Designing a minibinder against Cgi121

The target is the KEOPS complex subunit Cgi121 from Candidatus Methanomassiliicoccus intestinalis.

Target sequence: MSKVCVLGARGNFVIEELKGKLQEIGVLGLDPQMVCGKDHLLAAADCAQRAFATQHHICSTLAMETMLYASGERQIAKAAEKMSIKSPQEVALVIFDRDPQEVLTQLSLTLDDTLLEPSEEKMLRFGISQAELASVTASKKYDLVLEHVAFASLRNK

Starting minibinder sequence: SEEDEADARAEAGMTPAELRSLIEDILDFVRGYLNGNLRIYHSERDAARALRRARRAAARLIRLRQ

This is the structural model for those sequences.
Amino acid sequence: MSKVCVLGARGNFVIEELKGKLQEIGVLGLDPQMVCGKDHLLAAADCAQRAFATQHHICSTLAMETMLYASGERQIAKAAEKMSIKSPQEVALVIFDRDPQEVLTQLSLTLDDTLLEPSEEKMLRFGISQAELASVTASKKYDLVLEHVAFASLRNK
Amino acid sequence: SEEDEADARAEAGMTPAELRSLIEDILDFVRGYLNGNLRIYHSERDAARALRRARRAAARLIRLRQ
């Protein structure tokens, strides 16, 4: 299984140029405002790795499959729209089988994991309702995003 | 399905506290399932059923709020 590293990073980039570089090196880059904790992306990456291992994957790359599950969407086009990088300064990275420091240096980015911290604002932006948030205690609310990842992973079987 | 109907009947008899406990137990299960860190045997079918239960329980809890 691929080793996965999830991190937040800051820089000053042209979004389309960064997307191109990320595609060339096989690193997934996402909008941190749609990321509700490192576990959100780690869980999505684990689902994607299992889909590839069992030949149930929908996408041609591990990065795209991870994005699909992280989004909770059924369609890759909607997942891309939801999760794509939106700021020229902030990115969430999912790195497979590479040294994270080397990736950050290559992309001229600075580590900032605070970008990945969950919040109710992010949960609402992601598509989790106020009513869903109220259905659990505070210590469990950020796990609601994992329910959406699991559901995305299972519905294509 | 018959399973879903039976689950829904059980959920209809639960208090708000019981519904919340059910939802939170399912979230703990989901975390274990997603991380590949299962200590008990679970099928994808069982995971899907649990997720449907959690969603129904949340909807019911919302309807029971004051």
């Amino acid at each position: 299984m691929s080793k996965v590293c999830v991190l937040g990073a800051r820089g000053n980039f042209v979004i389309e140029e960064l997307k191109g570089k990320l595609q060339e090196i096989g690193v997934l880059g996402l909008d941190p405002q749609m990321v509700c904790g490192k576990d959100h992306l780690l869980a999505a990456a684990d689902c994607a790795q299992r889909a590839f291992a069992t030949q149930h994957h929908i996408c041609s790359t591990l990065a795209m499959e991870t994005m699909l599950y992280a989004s909770g969407e059924r369609q890759i086009a909607k997942a891309a729209e939801k999760m794509s990088i939106k700021s020229p300064q902030e990115v969430a990275l999912v790195i497979f089988d590479r040294d994270p420091q080397e990736v950050l240096t290559q992309l001229s980015l600075t580590l900032d994991d605070t970008l990945l911290e969950p919040s109710e604002e992010k949960m609402l932006r992601f598509g989790i309702s106020q009513a869903e948030l109220a259905s659990v205690t505070a210590s469990k609310k950020y796990d609601l995003v994992l329910e959406h990842v699991a559901f995305a992973s299972l519905r294509n079987k | 399905s018959e399973e879903d109907e039976a689950d829904a009947r059980a959920e209809a008899g639960m208090t708000p506290a019981e519904l919340r406990s059910l939802i939170e137990d399912i979230l703990d299960f989901v975390r274990g399932y997603l991380n590949g860190n299962l200590r008990i045997y679970h099928s994808e079918r069982d995971a899907a059923r649990a997720l449907r239960r959690a969603r129904r329980a949340a909807a019911r809890l919302i309807r029971l709020r004051q």

Every structure and binding effect described here is a computational prediction, not a measurement.

The first mutant makes two replacements in the binder's second helix, R to F at position 20 and L to I at position 27. The starting design, our baseline, has no reliable docked position, so neither old residue has contacts we can name. The predicted change in binding is a decrease. The mutant's placement is also uncertain, which leaves no contacts to explain the loss.

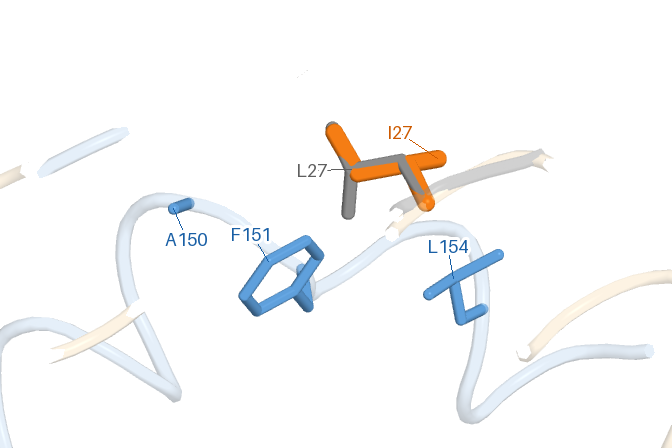
L to I at position 27 near target A150, F151 and L154, with the old binder laid onto the new pose, the old side chain gray, the new one orange and target residues blue. The close-ups each come from a single predicted structure, whose polar contacts are dashed; the text follows the consensus of the predictions, so the two can differ.

The next mutant changes L to N at position 27 alone, putting a polar amide where a hydrophobic side chain was. The predicted binding outlook is negative. The model still cannot place the binder with confidence, though asparagine generally suits a helix less well than leucine, which may contribute.

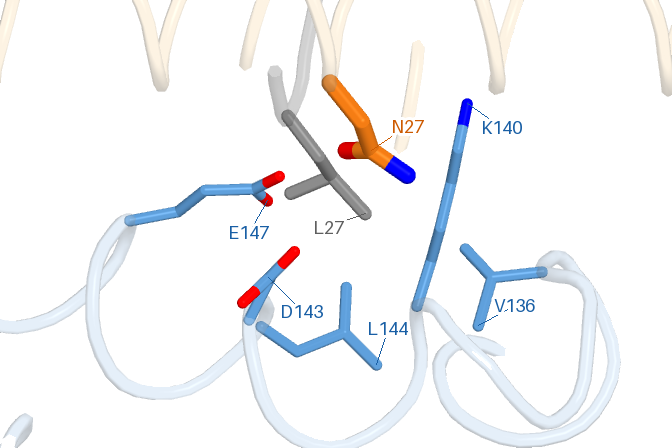
L to N at position 27, with target V136, K140, D143, L144 and E147.

Next come E to Y at position 24, in the second helix, and A to L at position 48, in the fourth. With this pair included, the binder is expected to underperform the baseline. The added hydrophobic bulk produces no dependable interface, so the cause is unclear.

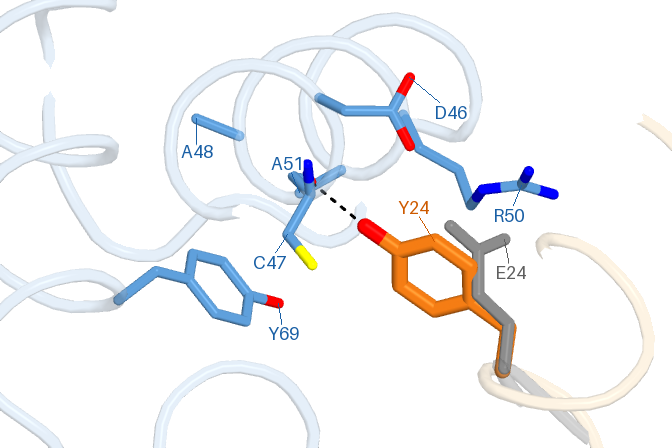
E to Y at position 24 near target D46, C47, R50 and Y69, with the old binder laid onto the new pose.

Another mutant reverses a charge with E to K at position 24 and removes one with R to L at position 55, in the fourth helix. The prediction classes it as affinity-reducing. Docking remains uncertain, and the two effects cannot be separated.

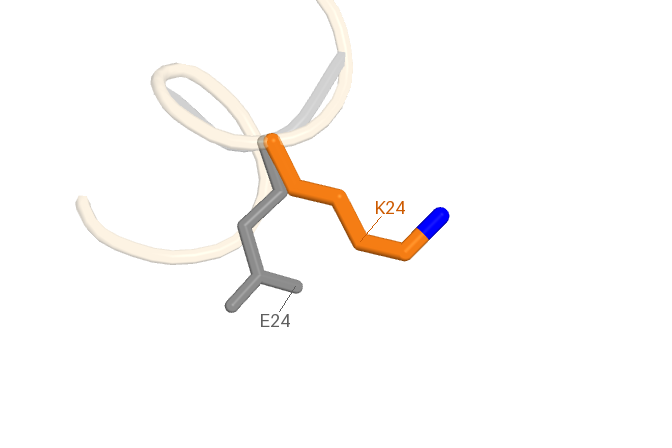
E to K at position 24, with the old binder laid onto the new pose and no target residue close enough to draw.

D to P at position 28 replaces an acidic residue within the second helix. This is predicted to make the binder less potent. There are no trustworthy contacts to compare, but proline lacks the backbone NH that helical hydrogen bonding uses, so a disturbed helix is a plausible cause.

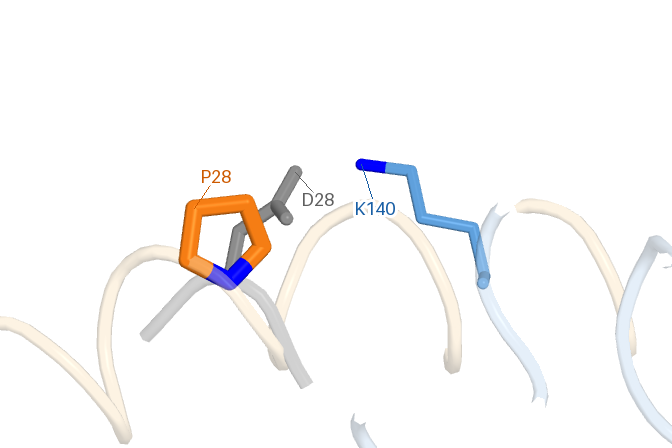
D to P at position 28, with target K140.

The following mutant replaces two glutamates, with E to F at position 24 and E to R at position 44, in the fourth helix. Computed binding goes down. The binder is now more positively charged, but without a settled pose we cannot say whether that matters.

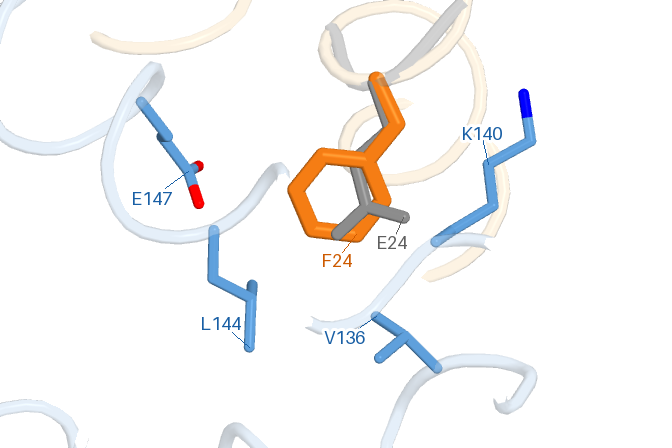
E to F at position 24 near target V136, K140, L144 and E147, with the old binder laid onto the new pose.

E to W at position 24 and R to F at position 55 exchange charged side chains for aromatic rings. The modelled outlook for binding is unfavorable. Large rings can anchor an interface when they find a pocket, but no convincing fit emerges here.

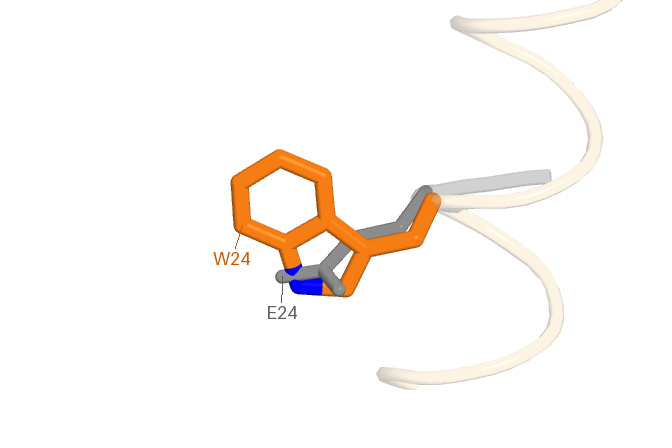
E to W at position 24, with the old binder laid onto the new pose and no target residue within drawing range.

Next, E to T at position 24 is paired with A to H at position 54, in the fourth helix. With both in place, the binder is predicted to track the baseline closely. Neither design docks convincingly, so the tie says little about what these positions prefer, and the baseline stays.

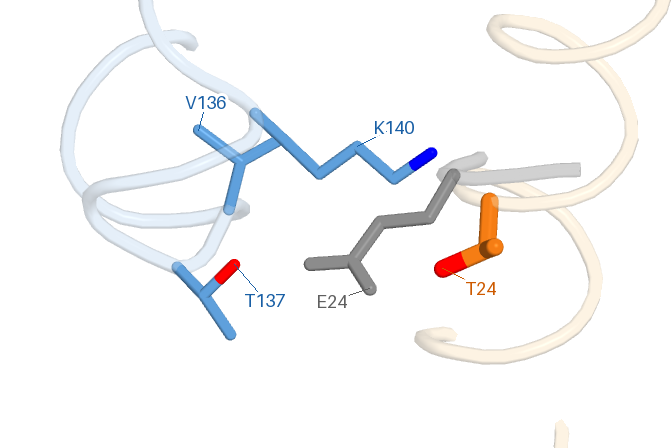
E to T at position 24, with target V136, T137 and K140.

E to R at position 24 comes together with L to I at position 27, a charge reversal beside a change in side-chain branching. This mutant falls in the predicted affinity-reducing class. Its pose is again unreliable and offers no explanation.

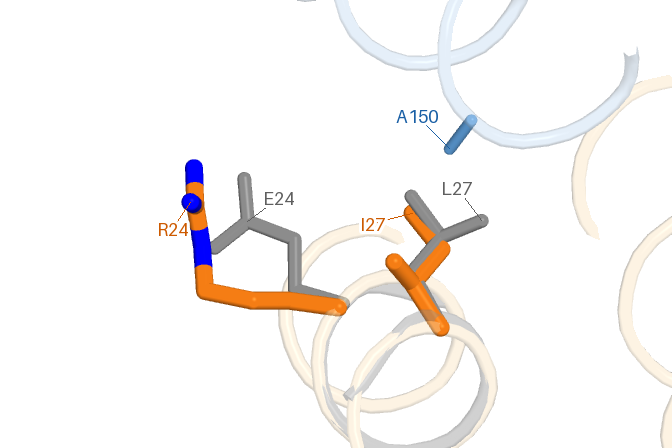
E to R at position 24 and L to I at position 27 near target A150, with the old binder laid onto the new pose.

L to N at position 34 makes a hydrophobic spot in the second helix polar. The replacement leaves the binder less potent in the prediction. Losing a greasy side chain could cost packing within the binder or against the target, but no firm pose tells us which.

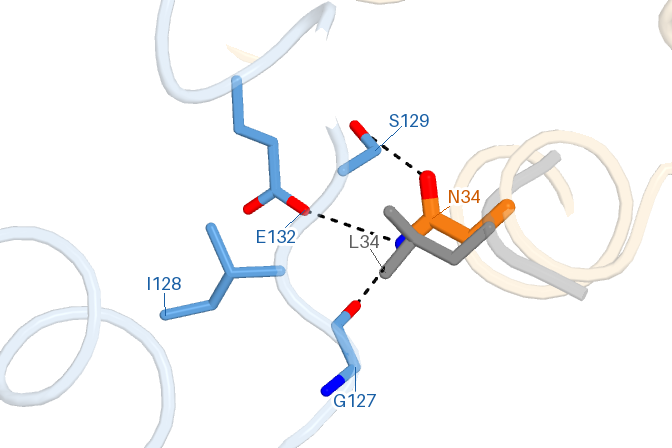
L to N at position 34 near target G127, I128, S129 and E132, with the old binder laid onto the new pose.

R to M at position 65 swaps a charged side chain for an uncharged one at the end of the fourth helix, where the old arginine has no assignable contacts. Predicted binding shows a large increase. The binder now docks with confidence, and M65 rests against the target's A134. Methionine is flexible and nonpolar, so it probably suits that small hydrophobic surface better than arginine does, although this contact alone hardly explains so large an effect. The mutant becomes the baseline.

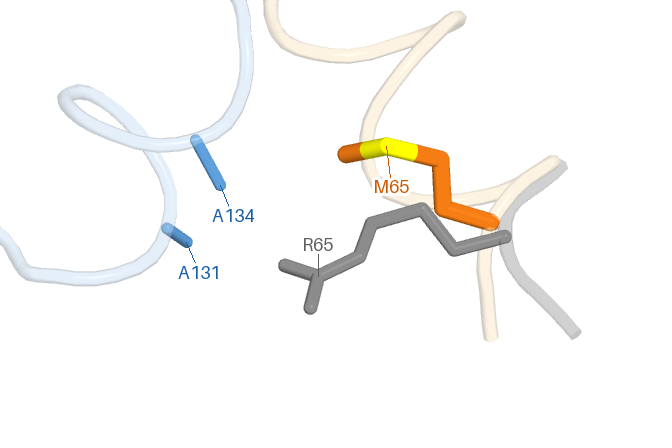
R to M at position 65, with target A131 and A134.

On this baseline, the next mutant makes E to D at position 24 and L to N at position 51. The binder's E24 lies against target V136, T137 and K140, and hydrogen bonds to both the backbone and side chain of T137. Its L51, in the fourth helix, touches target E147, A150 and F151. The predicted outlook is strongly negative, and the well-defined pose is lost. Aspartate keeps the charge but may be too short to reach the target's T137 loop, while asparagine gives up leucine's hydrophobic packing. Either could be responsible.

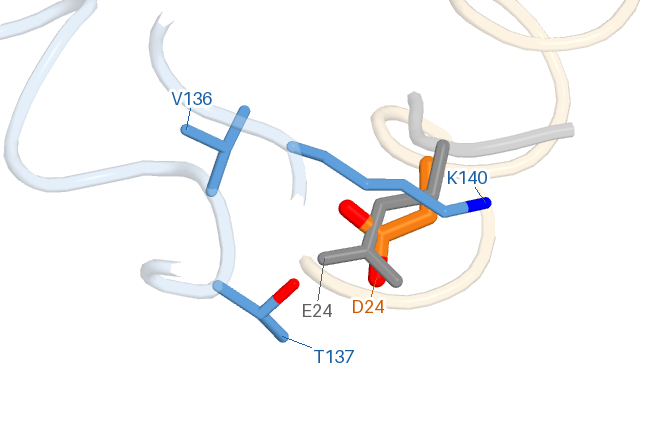
E to D at position 24, with target V136, T137 and K140.

L to A at position 27 and V to F at position 30 shift bulk along the second helix. In the baseline, binder L27 meets target L144 and binder V30 meets target L146. Carrying both replacements, the binder is expected to fall far short of the baseline. It no longer has a reliable placement. Alanine may leave a gap and phenylalanine may crowd its neighbors, so the lost bulk is apparently not made up by adding some a turn away.

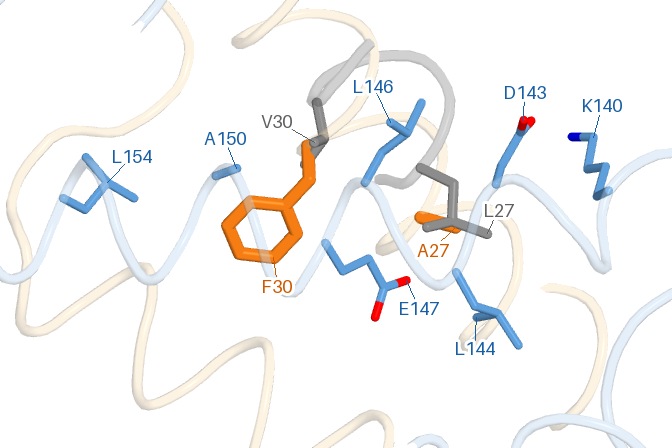
L to A at position 27 and V to F at position 30, with target residues including D143, L144, L146 and E147.

The next pair is E to K at position 24 and L to E at position 61. Binder E24 makes the hydrogen bonds to target T137, and binder L61, in the fourth helix, leans on target S135. The prediction rates this mutant as strongly affinity-reducing, and the docking becomes uncertain. Lysine cannot accept hydrogen bonds as glutamate does, and would bring positive charge near the target's K140. Glutamate at 61 puts a charge where a leucine was packed. Both are plausible costs, and this mutant cannot separate them.

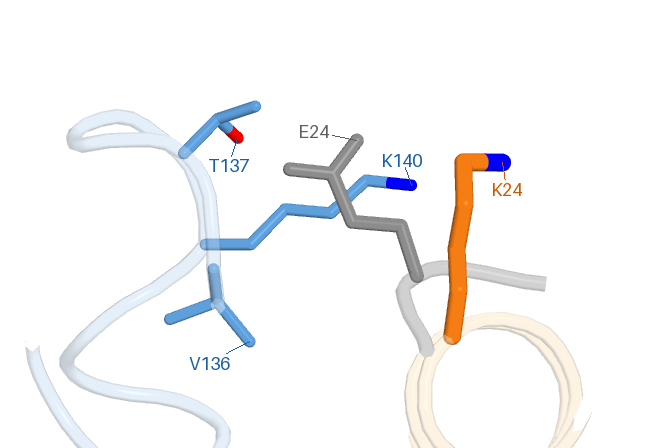
E to K at position 24, with target V136, T137 and K140.

R to Q at position 55 shortens and neutralizes a binder side chain that lies against the target's F151. The change renders the binder less potent, as computed. Q55 still touches F151, so the contacts do not account for the drop. Arginine's positive charge may be useful near this acidic part of the target, and the baseline keeps it.

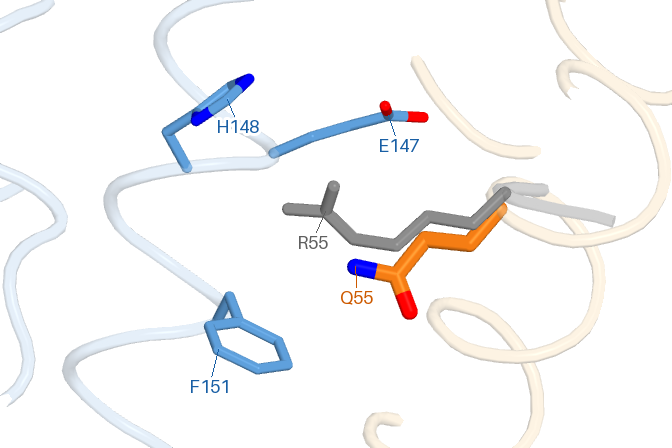
R to Q at position 55, with target E147, H148 and F151.

The next mutant combines R to Q at position 55 with A to K at position 58, a turn further along the fourth helix. Binder R55 contacts target F151, while the small A58 only grazes target S135. The predicted change in binding is an increase. Q55 stays against F151, and K58 reaches the target's E132 and E147, forming salt bridges with both and packing along E132. Elsewhere, binder L27 picks up a contact with target D143.

Since the glutamine alone lowers predicted binding, the gain points to the lysine, whose length and charge suit a site between acidic side chains. We do not know whether it would do as well with R55 retained. Both replacements enter the baseline.

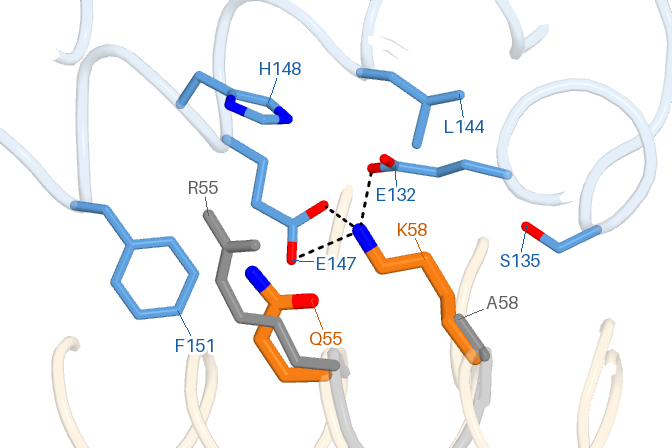
R to Q at position 55 and A to K at position 58, with target residues including E132, S135, E147 and F151.

E to A at position 5 and A to R at position 10 alter the binder's first helix, where neither old residue keeps any regular contact with the target. The predicted binding outlook is neutral. The new residues also stay off the interface, which probably explains why the shift in charge matters so little. Neither is kept.

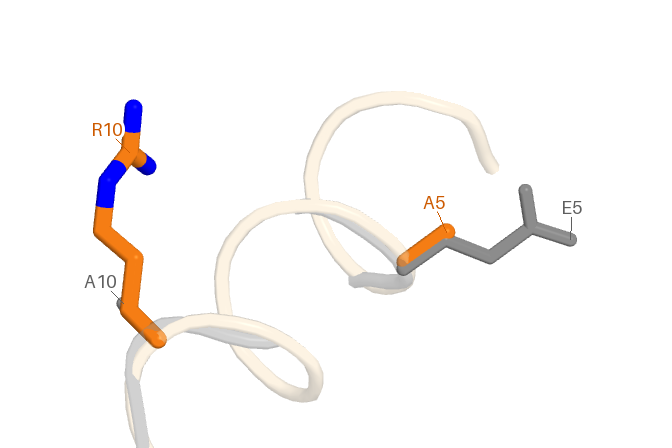
E to A at position 5 and A to R at position 10, with no target residue near enough to draw.

R to Y at position 31 is paired with A to D at position 48. The binder's R31 forms salt bridges with target D39 and D143 and lies against target L146, while its A48 only brushes target L154. With these replacements, the binder is predicted to trail the baseline by a wide margin. Y31 keeps the contact with L146 but loses the salt bridges, and D48 remains at the fringe of L154. The lost charge pairing is the likelier cause, since a neutral ring cannot balance the aspartates, though the new acid at 48 may contribute.

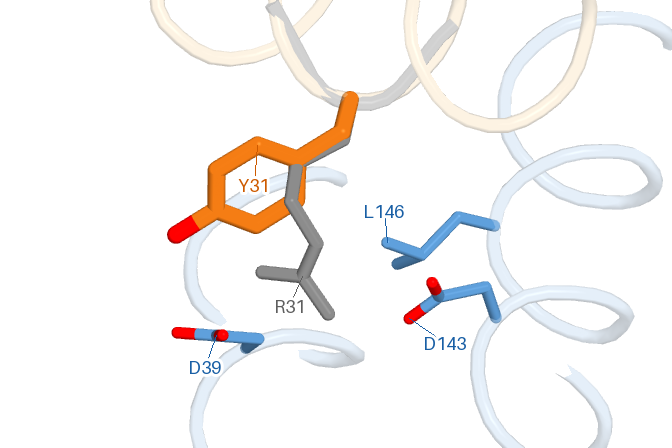
R to Y at position 31, with target D39, D143 and L146.

V to I at position 30 comes with I to P at position 40, in the third helix. Binder V30 sits against target L146, and binder I40 has no lasting contact with the target. The mutant is classed as affinity-enhancing in the prediction. I30 keeps L146 and also reaches target E147, binder L34 gains a contact with target C47, and P40 stays off the interface. Isoleucine is just one carbon larger than valine and may fill space that the far bulkier phenylalanine would overcrowd. The proline could also help by shaping the binder's backbone, so neither replacement can take sole credit. Both are carried forward.

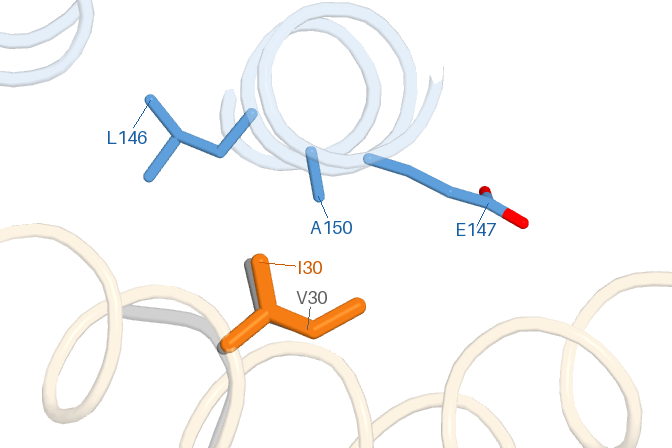
V to I at position 30, with target L146, E147 and A150.

This last mutant is the best design of the run, with a confidently modelled interface and far better predicted binding than the start. It carries V to I at position 30, I to P at 40, R to Q at 55, A to K at 58 and R to M at 65.

Final sequence: SEEDEADARAEAGMTPAELRSLIEDILDFIRGYLNGNLRPYHSERDAARALRRAQRAKARLIRLMQ

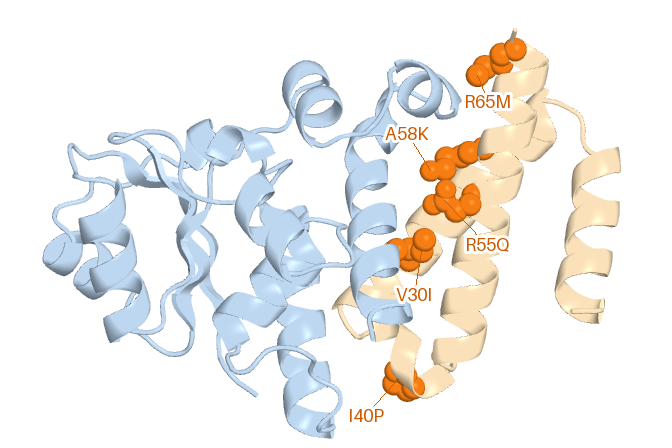
The final complex, with the target pale blue, the binder pale orange and the side chains that differ from the start as orange spheres.

Against this target, the predictions favor an interface carried by the binder's second and fourth helices, with medium-sized hydrophobic side chains at its center. Binder L27 and I30 cover target D143, L144, L146 and E147, while L34 reaches target A43, C47, L146, V149 and A150, and L51 meets target E147, A150 and F151. Toward one edge, binder L61, I62 and M65 lie along the target's stretch from A131 to S135, and an uncharged, flexible residue at 65 brings the largest predicted gain from a single replacement.

Around that packing, the predictions favor well-placed polar groups. Long, positive side chains suit binder position 31, facing target D39 and D143, and position 58, facing target E132 and E147. Glutamate suits position 24, where it hydrogen bonds to target T137, although it is only ever replaced alongside another residue. In the final model, binder R20 also hydrogen bonds to the backbone of target A134 and S135, D28 pairs with target K140, and Q55 hydrogen bonds to target E147.

The predictions argue against proline at binder position 28 and against making the leucines at 27 and 34 polar. On the weaker evidence of paired replacements, they also discourage polar residues at 51 and 61, a very small residue at 27, a large ring at 30 and the loss of positive charge at 31.